Minibinder mutations against a putative bacterial restriction endonuclease domain

The surface the binder covers is a patchwork of helices, strands and loops, running from the target's N-terminus to a hairpin-like turn near its C-terminal end and mixing aliphatic, aromatic and charged side chains. The target is a bacterial protein containing a putative restriction endonuclease domain, and the binder is a helical miniprotein of 87 residues. Every structure and outcome here is a computed prediction, and none has been checked by experiment.

Target sequence: MNLEALKLYEHLPNYTYDDYKKWEGDWELIAGVPYAMAPAPVKLHQKLVGMIFAQIESSLEKCSECEALIDSDWKIDSQTVLKPDVALVCGDENPDFISKTPELIFEVLSPSTAKRDEGLKFSIYEQEGVKYYVLVYPDALMARIYKNDNFRFVKMGECDTERFEFNDLRCPLSFDFDFLFKKFRR

Starting binder: GREEVESLYRIVVRIYRRLVGPIDEAAAERILAESGTEEDLLNGFLRWSARLAATADPEQRERLRAFRISAIKLLIVASGDVPAELQ

Predicted complex (target, then binder):
């Protein structure tokens, strides 16, 4: 590594989870670099997150080993902490944060987070082995679904009025995108 | 500026070669040549490096995963968007 690269690297933020957990407000940490999560969330974003959670949670009635979580920290390593809108996690007994790779993640896009959800977070999730990644687009009232195939996300489709079968999960579930979106259509 | 970004990128690619042996260096150079912005370069790097995990054995993949996080950090600076405010 040349001298100029070393000087640049030394000036980068280098925060850890131990720093992160002391901060006020909502943040994410990617390779020691902090990102503030939000301006104030709009009602549509909050409503979609809540409805996604409710549908997943109701599908887990007979599944004792998995749980759905809203806005929970996923500590990937000492310098990378992500906060998916909704995560399905199985076999994770850590009380403080998500410590196992979620099998399913939904991100509901907002102007402030869309680039990360489609870029850095997309790439991190696929390399960590998240089985399904769903990007929800509030403006379009539609979702894009990706399935992990050997640490690469493959687009499975776009849903707005469809049901989707998430079959490659410890507890398979069926998700109704029409039910999710229909009350927000005119 | 851009000259430092290109130097960092090439260093990253050379480290990948040391970690896994032969890699598609021509593809890595095309990404650099075709990237009009540092954000384009980061996105190209993310796709290029993800393909290496598919061909690596488990021990190589863990080393690649760990190094990839460091490489992402270097290239975030290249994209010019490092949040300054925490205090």
């Amino acid at each position: 590594m040349n001298l100029e690269a070393l000087k640049l690297y030394e000036h980068l933020p280098n925060y850890t989870y131990d720093d992160y957990k002391k901060w006020e407000g909502d943040w994410e940490l990617i390779a020691g670099v902090p990102y503030a999560m939000a301006p104030a969330p709009v009602k549509l974003h909050q409503k979609l997150v809540g409805m996604i959670f409710a549908q997943i949670e109701s599908s887990l009635e007979k599944c004792s080993e998995c749980e759905a979580l809203i806005d929970s920290d996923w500590k990937i390593d000492s310098q990378t902490v992500l906060k998916p809108d909704v995560a399905l996690v199985c076999g994770d007994e850590n009380p403080d944060f998500i410590s196992k790779t979620p099998e399913l993640i939904f991100e509901v896009l907002s102007p402030s987070t869309a680039k990360r959800d489609e870029g850095l977070k997309f790439s991190i999730y696929e390399q960590e082995g998240v089985k399904y990644y769903v990007l929800v687009y509030p403006d379009a009232l539609m979702a894009r679904i990706y399935k992990n195939d050997n640490f690469r996300f493959v687009k499975m489709g776009e849903c707005d009025t469809e049901r989707f079968e998430f079959n490659d999960l410890r507890c398979p579930l069926s998700f109704d995108f029409d039910f999710l979106f229909k009350k927000f259509r005119r | 500026g851009r000259e430092e970004v290109e130097s960092l990128y090439r260093i990253v690619v050379r480290i990948y070669r040391r970690l896994v042996g032969p890699i598609d260096e021509a593809a890595a150079e095309r990404i650099l040549a075709e990237s009009g912005t540092e954000e384009d370069l980061l996105n190209g790097f993310l796709r290029w490096s993800a393909r290496l995990a598919a061909t690596a054995d488990p021990e190589q993949r863990e080393r690649l995963r760990a190094f990839r996080i460091s490489a992402i950090k270097l290239l975030i600076v290249a994209s010019g968007d490092v949040p300054a405010e925490l205090q």

Each mutant is built on, and compared with, the best design so far, called the reference. The first reference is the starting binder, which cannot be placed on the target with confidence.

1. With A to V at position 54 in helix 3 and L to P at position 86 in the C-terminal tail, the binder is predicted to bind better. It now has a defined pose, with V54 against the target's R152 and P86 among the target's Y15, W23, W27 and P34. Proline stiffens a tail and sits well against aromatic rings, while valine adds nonpolar bulk. Either could help, and their shares cannot be separated. Both mutations are carried into the new reference.

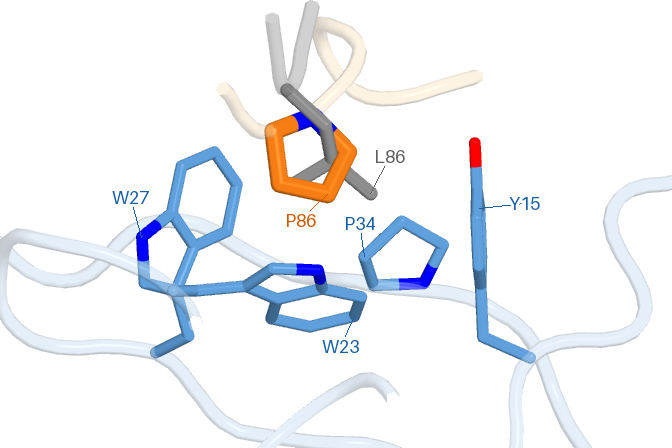
L to P at position 86 beside Y15, W23, W27 and P34, with the old side chain gray, the new one orange and the target's residues blue. The close-ups each come from a single predicted structure, whose polar contacts are dashed; the discussion ignores those that don't recur across predictions.

2. For I to R at position 15, in helix 1, the predicted binding outlook is strongly positive. The isoleucine has no consistent partner, whereas the arginine lies against the target's Y9 and hydrogen bonds to it. The pose also shifts. The binder's E4 and L8 reach the target's M1, and its I11 meets the target's L6. In exchange, the binder's E39 loses a salt bridge to K115, and its L46 leaves L120 and S123. I infer that a longer side chain able to reach Y9 helps seat helix 1 on the target's N-terminus. This mutant becomes the reference.

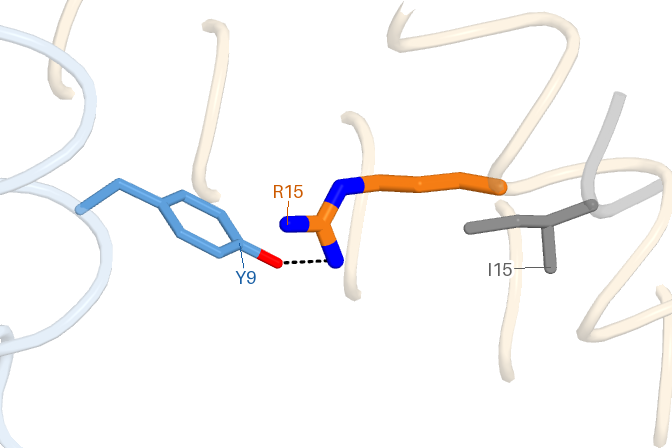
I to R at position 15 beside the target's Y9, with the old binder laid onto the new pose.

3. Think of S to W at position 70 and S to M at position 79, both in helix 4, as a neutral pair for predicted binding. W70 hydrogen bonds to the target's Y9 as the serine does. M79 keeps the backbone hydrogen bond to the target's K115 and adds packing on G119 and L120. The binder's I72 and K73 also gain contacts, but its R15 lets go of Y9 and its I11 leaves L6. Gains along helix 4 may offset losses along helix 1, and the reference stands.

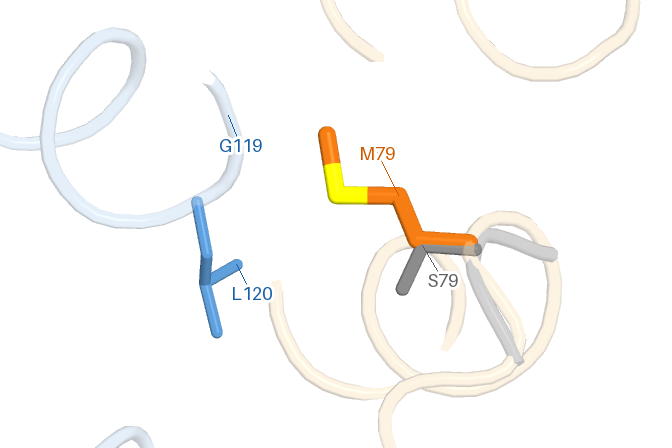
S to M at position 79 beside the target's G119 and L120.

4. The mutant with V to I at position 82, in the tail, performs on par with the reference in the predictions. The valine only grazes the target's Y35, while the slightly larger isoleucine rests on the target's L8. That is a reasonable hydrophobic match, but it apparently adds too little to matter, and the valine stays.

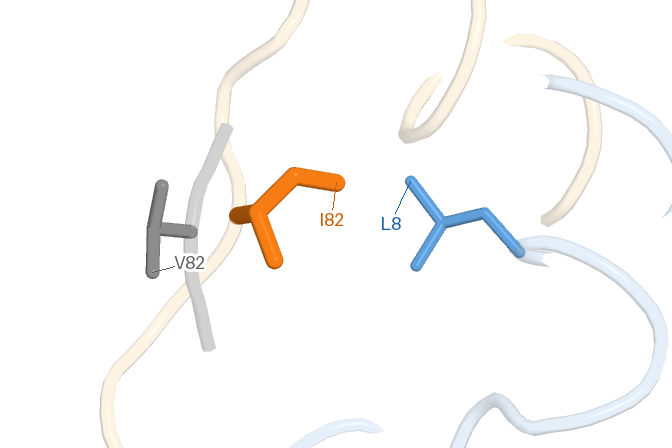
V to I at position 82 beside the target's L8.

5. Together, R to I at position 15 in helix 1 and I to R at position 69 in helix 4 are predicted to leave a far poorer binder. I69 lies against the target's A31 and D77; R69 forms a salt bridge with D77 but gives up A31. Meanwhile, position 15 loses the target's Y9, helix 1 loses its hold on M1 and L6, and the earlier contacts of the binder's E39 and L46 return. This undoes the shift seen in mutant 2, so the reversion could account for the drop, and R69 cannot be judged separately. Neither mutation is kept.

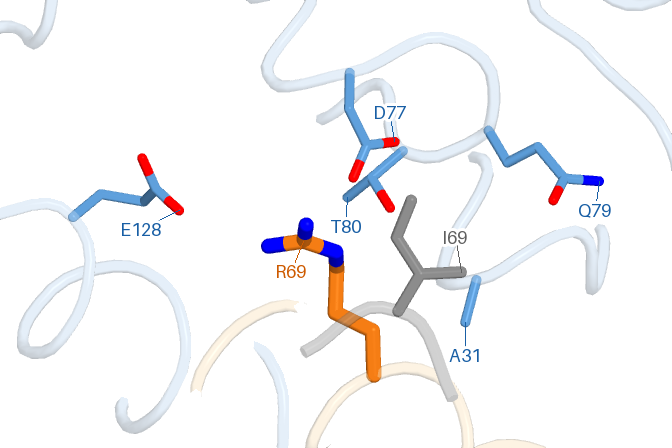
I to R at position 69 beside the target's A31, D77, Q79, T80 and E128.

6. With S to A at position 70, in helix 4, the binder is expected to bind far worse. Removing the hydroxyl removes the hydrogen bond to the target's Y9, which the alanine hardly reaches. The binder's R15 also stops packing on Y9 and its D81 leaves L120, although its R68 gains a salt bridge to E128. Serine and tryptophan can both donate a hydrogen bond and alanine cannot, which may be part of the reason, but the changes extend beyond this one bond. The serine stays.

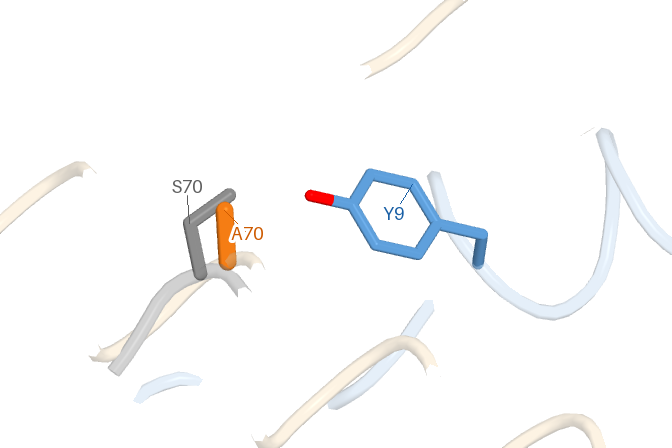
S to A at position 70 beside the target's Y9.

7. For I to S at position 72, also in helix 4, the computed outlook is neutral. The isoleucine rests on the target's A31, whereas the serine merely brushes A31 and Q127. The binder's K73 gains a hydrogen bond to the backbone of P13, and its I76 picks up I30, perhaps in compensation. Notice that the binder's S70 loses its hydrogen bond to Y9 here at no evident cost, so that bond alone cannot explain mutant 6. The reference is unchanged.

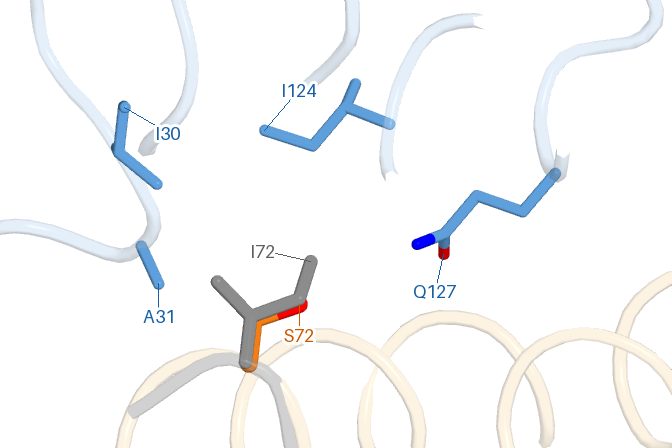
I to S at position 72 beside the target's I30, A31, I124 and Q127.

8. Think of N to R at position 43, in helix 3, as making little difference to predicted binding. Both side chains hydrogen bond to the target's S123, and the arginine also packs against it. The site seems to accept a longer, charged residue that preserves the polar contact. With nothing gained overall, the asparagine stays.

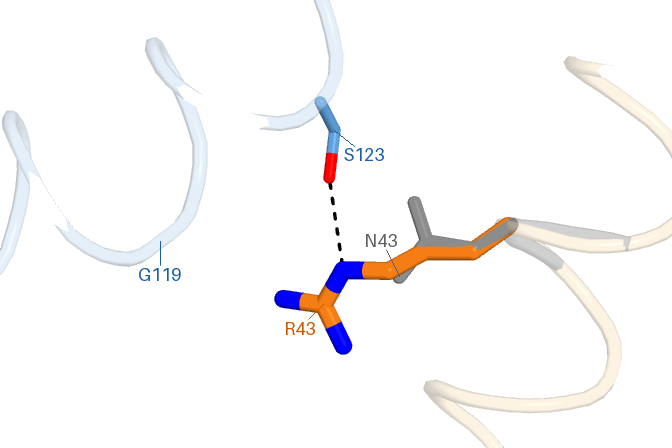
N to R at position 43 beside the target's G119 and S123.

9. The mutant with N to F at position 43, the same helix 3 site, performs far worse than the reference in the predictions. The ring lies against the target's S123 but cannot replace the hydrogen bond. The binder's I69 also leaves D77 and its D81 leaves L120, while its R68 and E85 find E128 and Y15. Set beside the arginine, this suggests that S123 needs a polar partner and that packing is no substitute. The mutation is dropped.

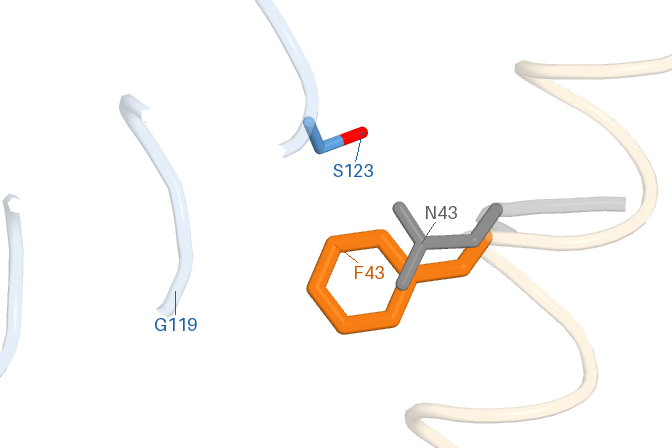
N to F at position 43 beside the target's G119 and S123.

10. Against the reference, R to V at position 47, in helix 3, is predicted to leave binding about the same. R47 packs on the target's E126, F151 and R152 and forms a salt bridge with E126, but it also brings its positive charge close to R152. Valine keeps the packing on F151 and R152, and the binder's K73 gains a hydrogen bond to the P13 backbone. Losing an attraction and a repulsion together may roughly balance out. R47 is retained.

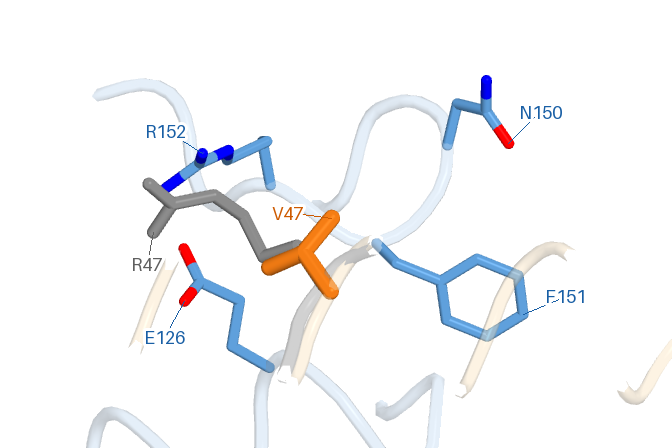
R to V at position 47 beside the target's E126, N150, F151 and R152.

11. With I to P at position 69 and L to A at position 75, both in helix 4, the binder is expected to bind far worse. In the reference, I69 covers the target's A31 and D77, and L75 lies on L120; the mutant has no reliable pose at all. Proline lacks the amide hydrogen that a helix needs, and alanine removes most of the leucine's nonpolar surface. Either could be responsible, and both are discarded.

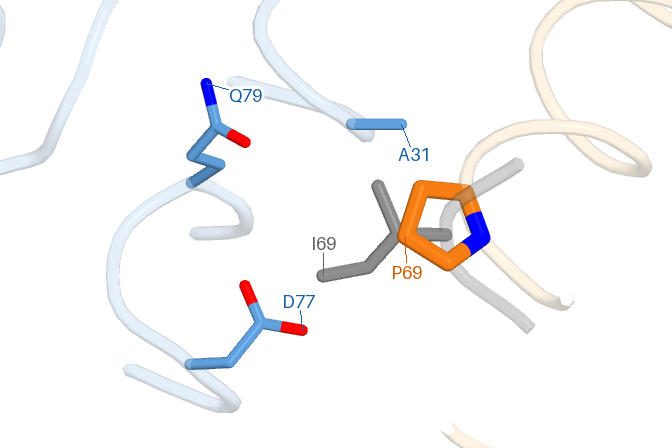
I to P at position 69 beside the target's A31, D77 and Q79.

12. For R to W at position 15, in helix 1, the predicted outlook is neutral. Tryptophan packs on the target's Y9 without the arginine's hydrogen bond. The binder's I11 gains the target's M1, while its L74 and V77 lose M1 and its S70 loses the bond to Y9. Since arginine and tryptophan both serve where isoleucine falls short, reach and packing probably matter more here than charge. The reference keeps R15.

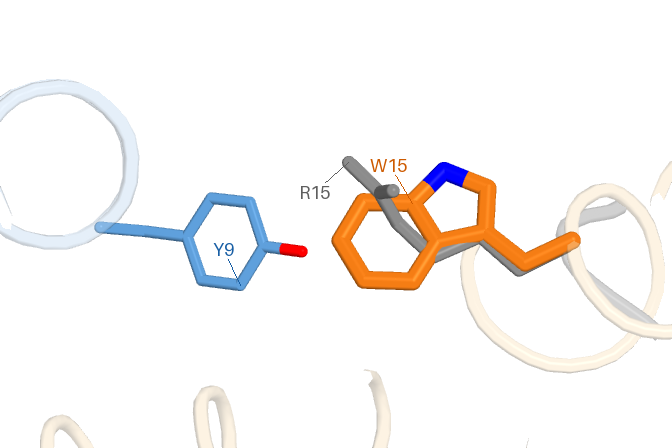
R to W at position 15 beside the target's Y9.

13. Think of N to S at position 43 in helix 3, with R to W at position 65 in helix 4, as a large downgrade in predicted binding. The serine seems too short to keep the hydrogen bond to the target's S123. W65 lies on the target's S78, giving up the arginine's salt bridges to D77 and E128. Helix 1 also rearranges: the binder's E4 and L8 trade M1 for N2 and L6, and its R15 stops packing on Y9 and pairs with E10. Each mutation removes polar contacts, so neither can be blamed alone, and neither is kept.

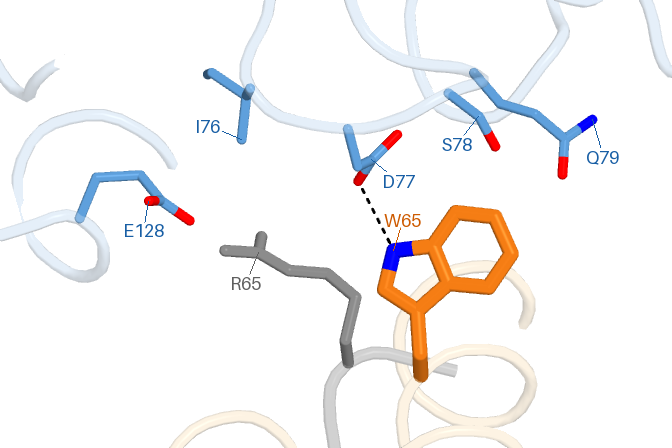
R to W at position 65 beside the target's I76, D77, S78, Q79 and E128.

14. The mutant with R to M at position 47 and R to F at position 51, both in helix 3, performs far worse than the reference in the predictions. Its pose can no longer be assigned with confidence. In the reference, R47 pairs with the target's E126, and R51 packs on N150 and F151 while hydrogen bonding to the N150 backbone. Both arginines sit near the target's R152, yet relieving that repulsion evidently does not make up for the losses. Because position 47 tolerates valine, I suspect position 51, though it is never changed alone. Both arginines stay.

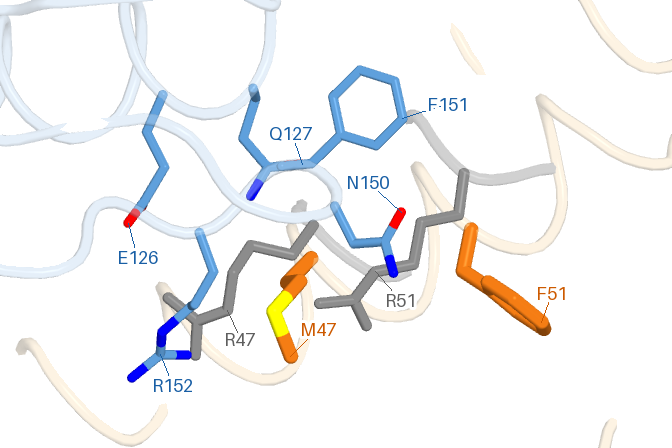
R to M at position 47 and R to F at position 51 beside the target's E126, Q127, N150, F151 and R152.

15. Against the reference, S to E at position 7, in helix 1, is predicted to leave binding essentially unchanged. Serine and glutamate both just skim the target's M1. The added charge finds no partner, as suits a position on the rim of the interface, and the mutation is not carried forward.

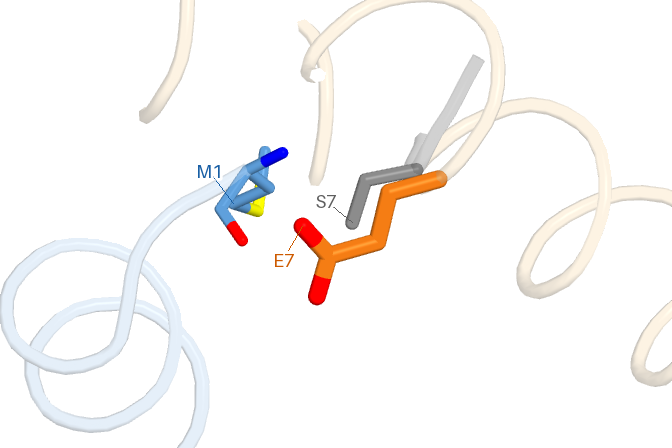
S to E at position 7 beside the target's M1.

16. With A to S at position 53 in helix 3 and E to Y at position 85 in the tail, the binder is expected to bind about as well as before. Position 53 makes no lasting contact as either residue. Y85 packs on the target's P34, where the glutamate has no steady partner, and the binder's K73 gains a hydrogen bond to the P13 backbone. A ring against proline is sensible chemistry, but it brings no clear benefit here, and the reference stands.

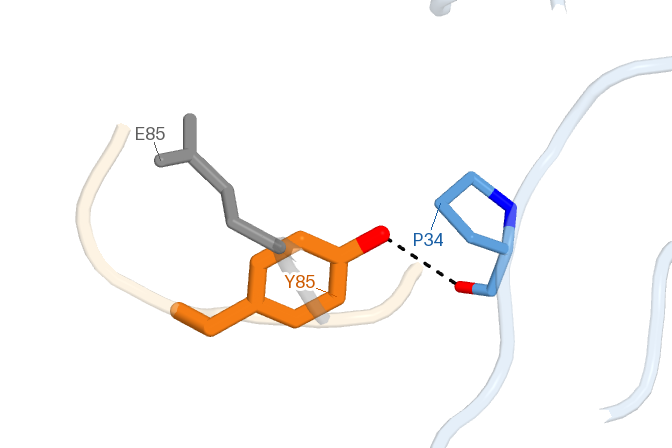
E to Y at position 85 beside the target's P34, with the old binder laid onto the new pose.

The best design overall is mutant 2, which carries I to R at position 15, A to V at position 54 and L to P at position 86. It has a confidently modelled interface and is predicted to bind far better than the starting binder.

Final binder: GREEVESLYRIVVRRYRRLVGPIDEAAAERILAESGTEEDLLNGFLRWSARLAVTADPEQRERLRAFRISAIKLLIVASGDVPAEPQ

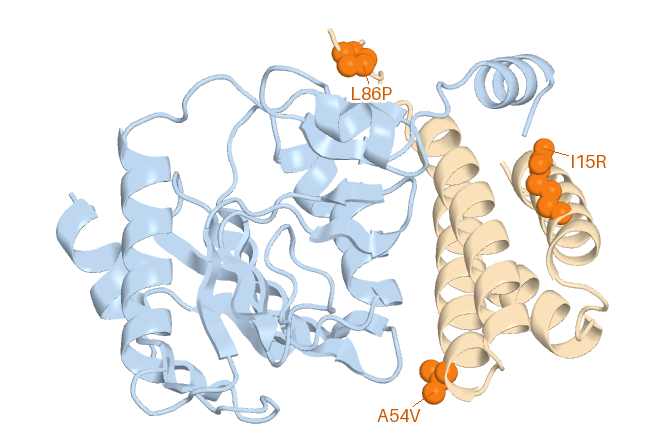
The whole final complex, with the target pale blue, the binder pale orange and the side chains that differ from the start as orange spheres.

The predictions favor a binder that gathers around the target's Y9. That means a long or large side chain at binder position 15, arginine or tryptophan rather than isoleucine, and serine rather than alanine at 70. Around these, the binder's nonpolar L8, I11, L74 and V77 cover the target's N-terminal segment. On helix 3, the predictions favor a side chain at 43 that can hydrogen bond to the target's S123, such as asparagine or arginine, and disfavor phenylalanine there.

Evidence from paired mutations is less direct. It favors keeping the binder's R51 by the target's N150, R65 by the acidic D77 and E128, and an unbroken helix 4 with I69 and L75 on A31 and L120. It also favors V54, which ends up on F151, together with P86 against Y15, W27 and P34. Binder positions 7, 47, 72 and 82 accept the single substitutions tried, and extra packing from the tail at 82 or 85 brings no predicted gain. The changes to avoid are proline within helix 4 and hydrophobic replacements for the polar side chains at 43 and, more tentatively, 51 and 65.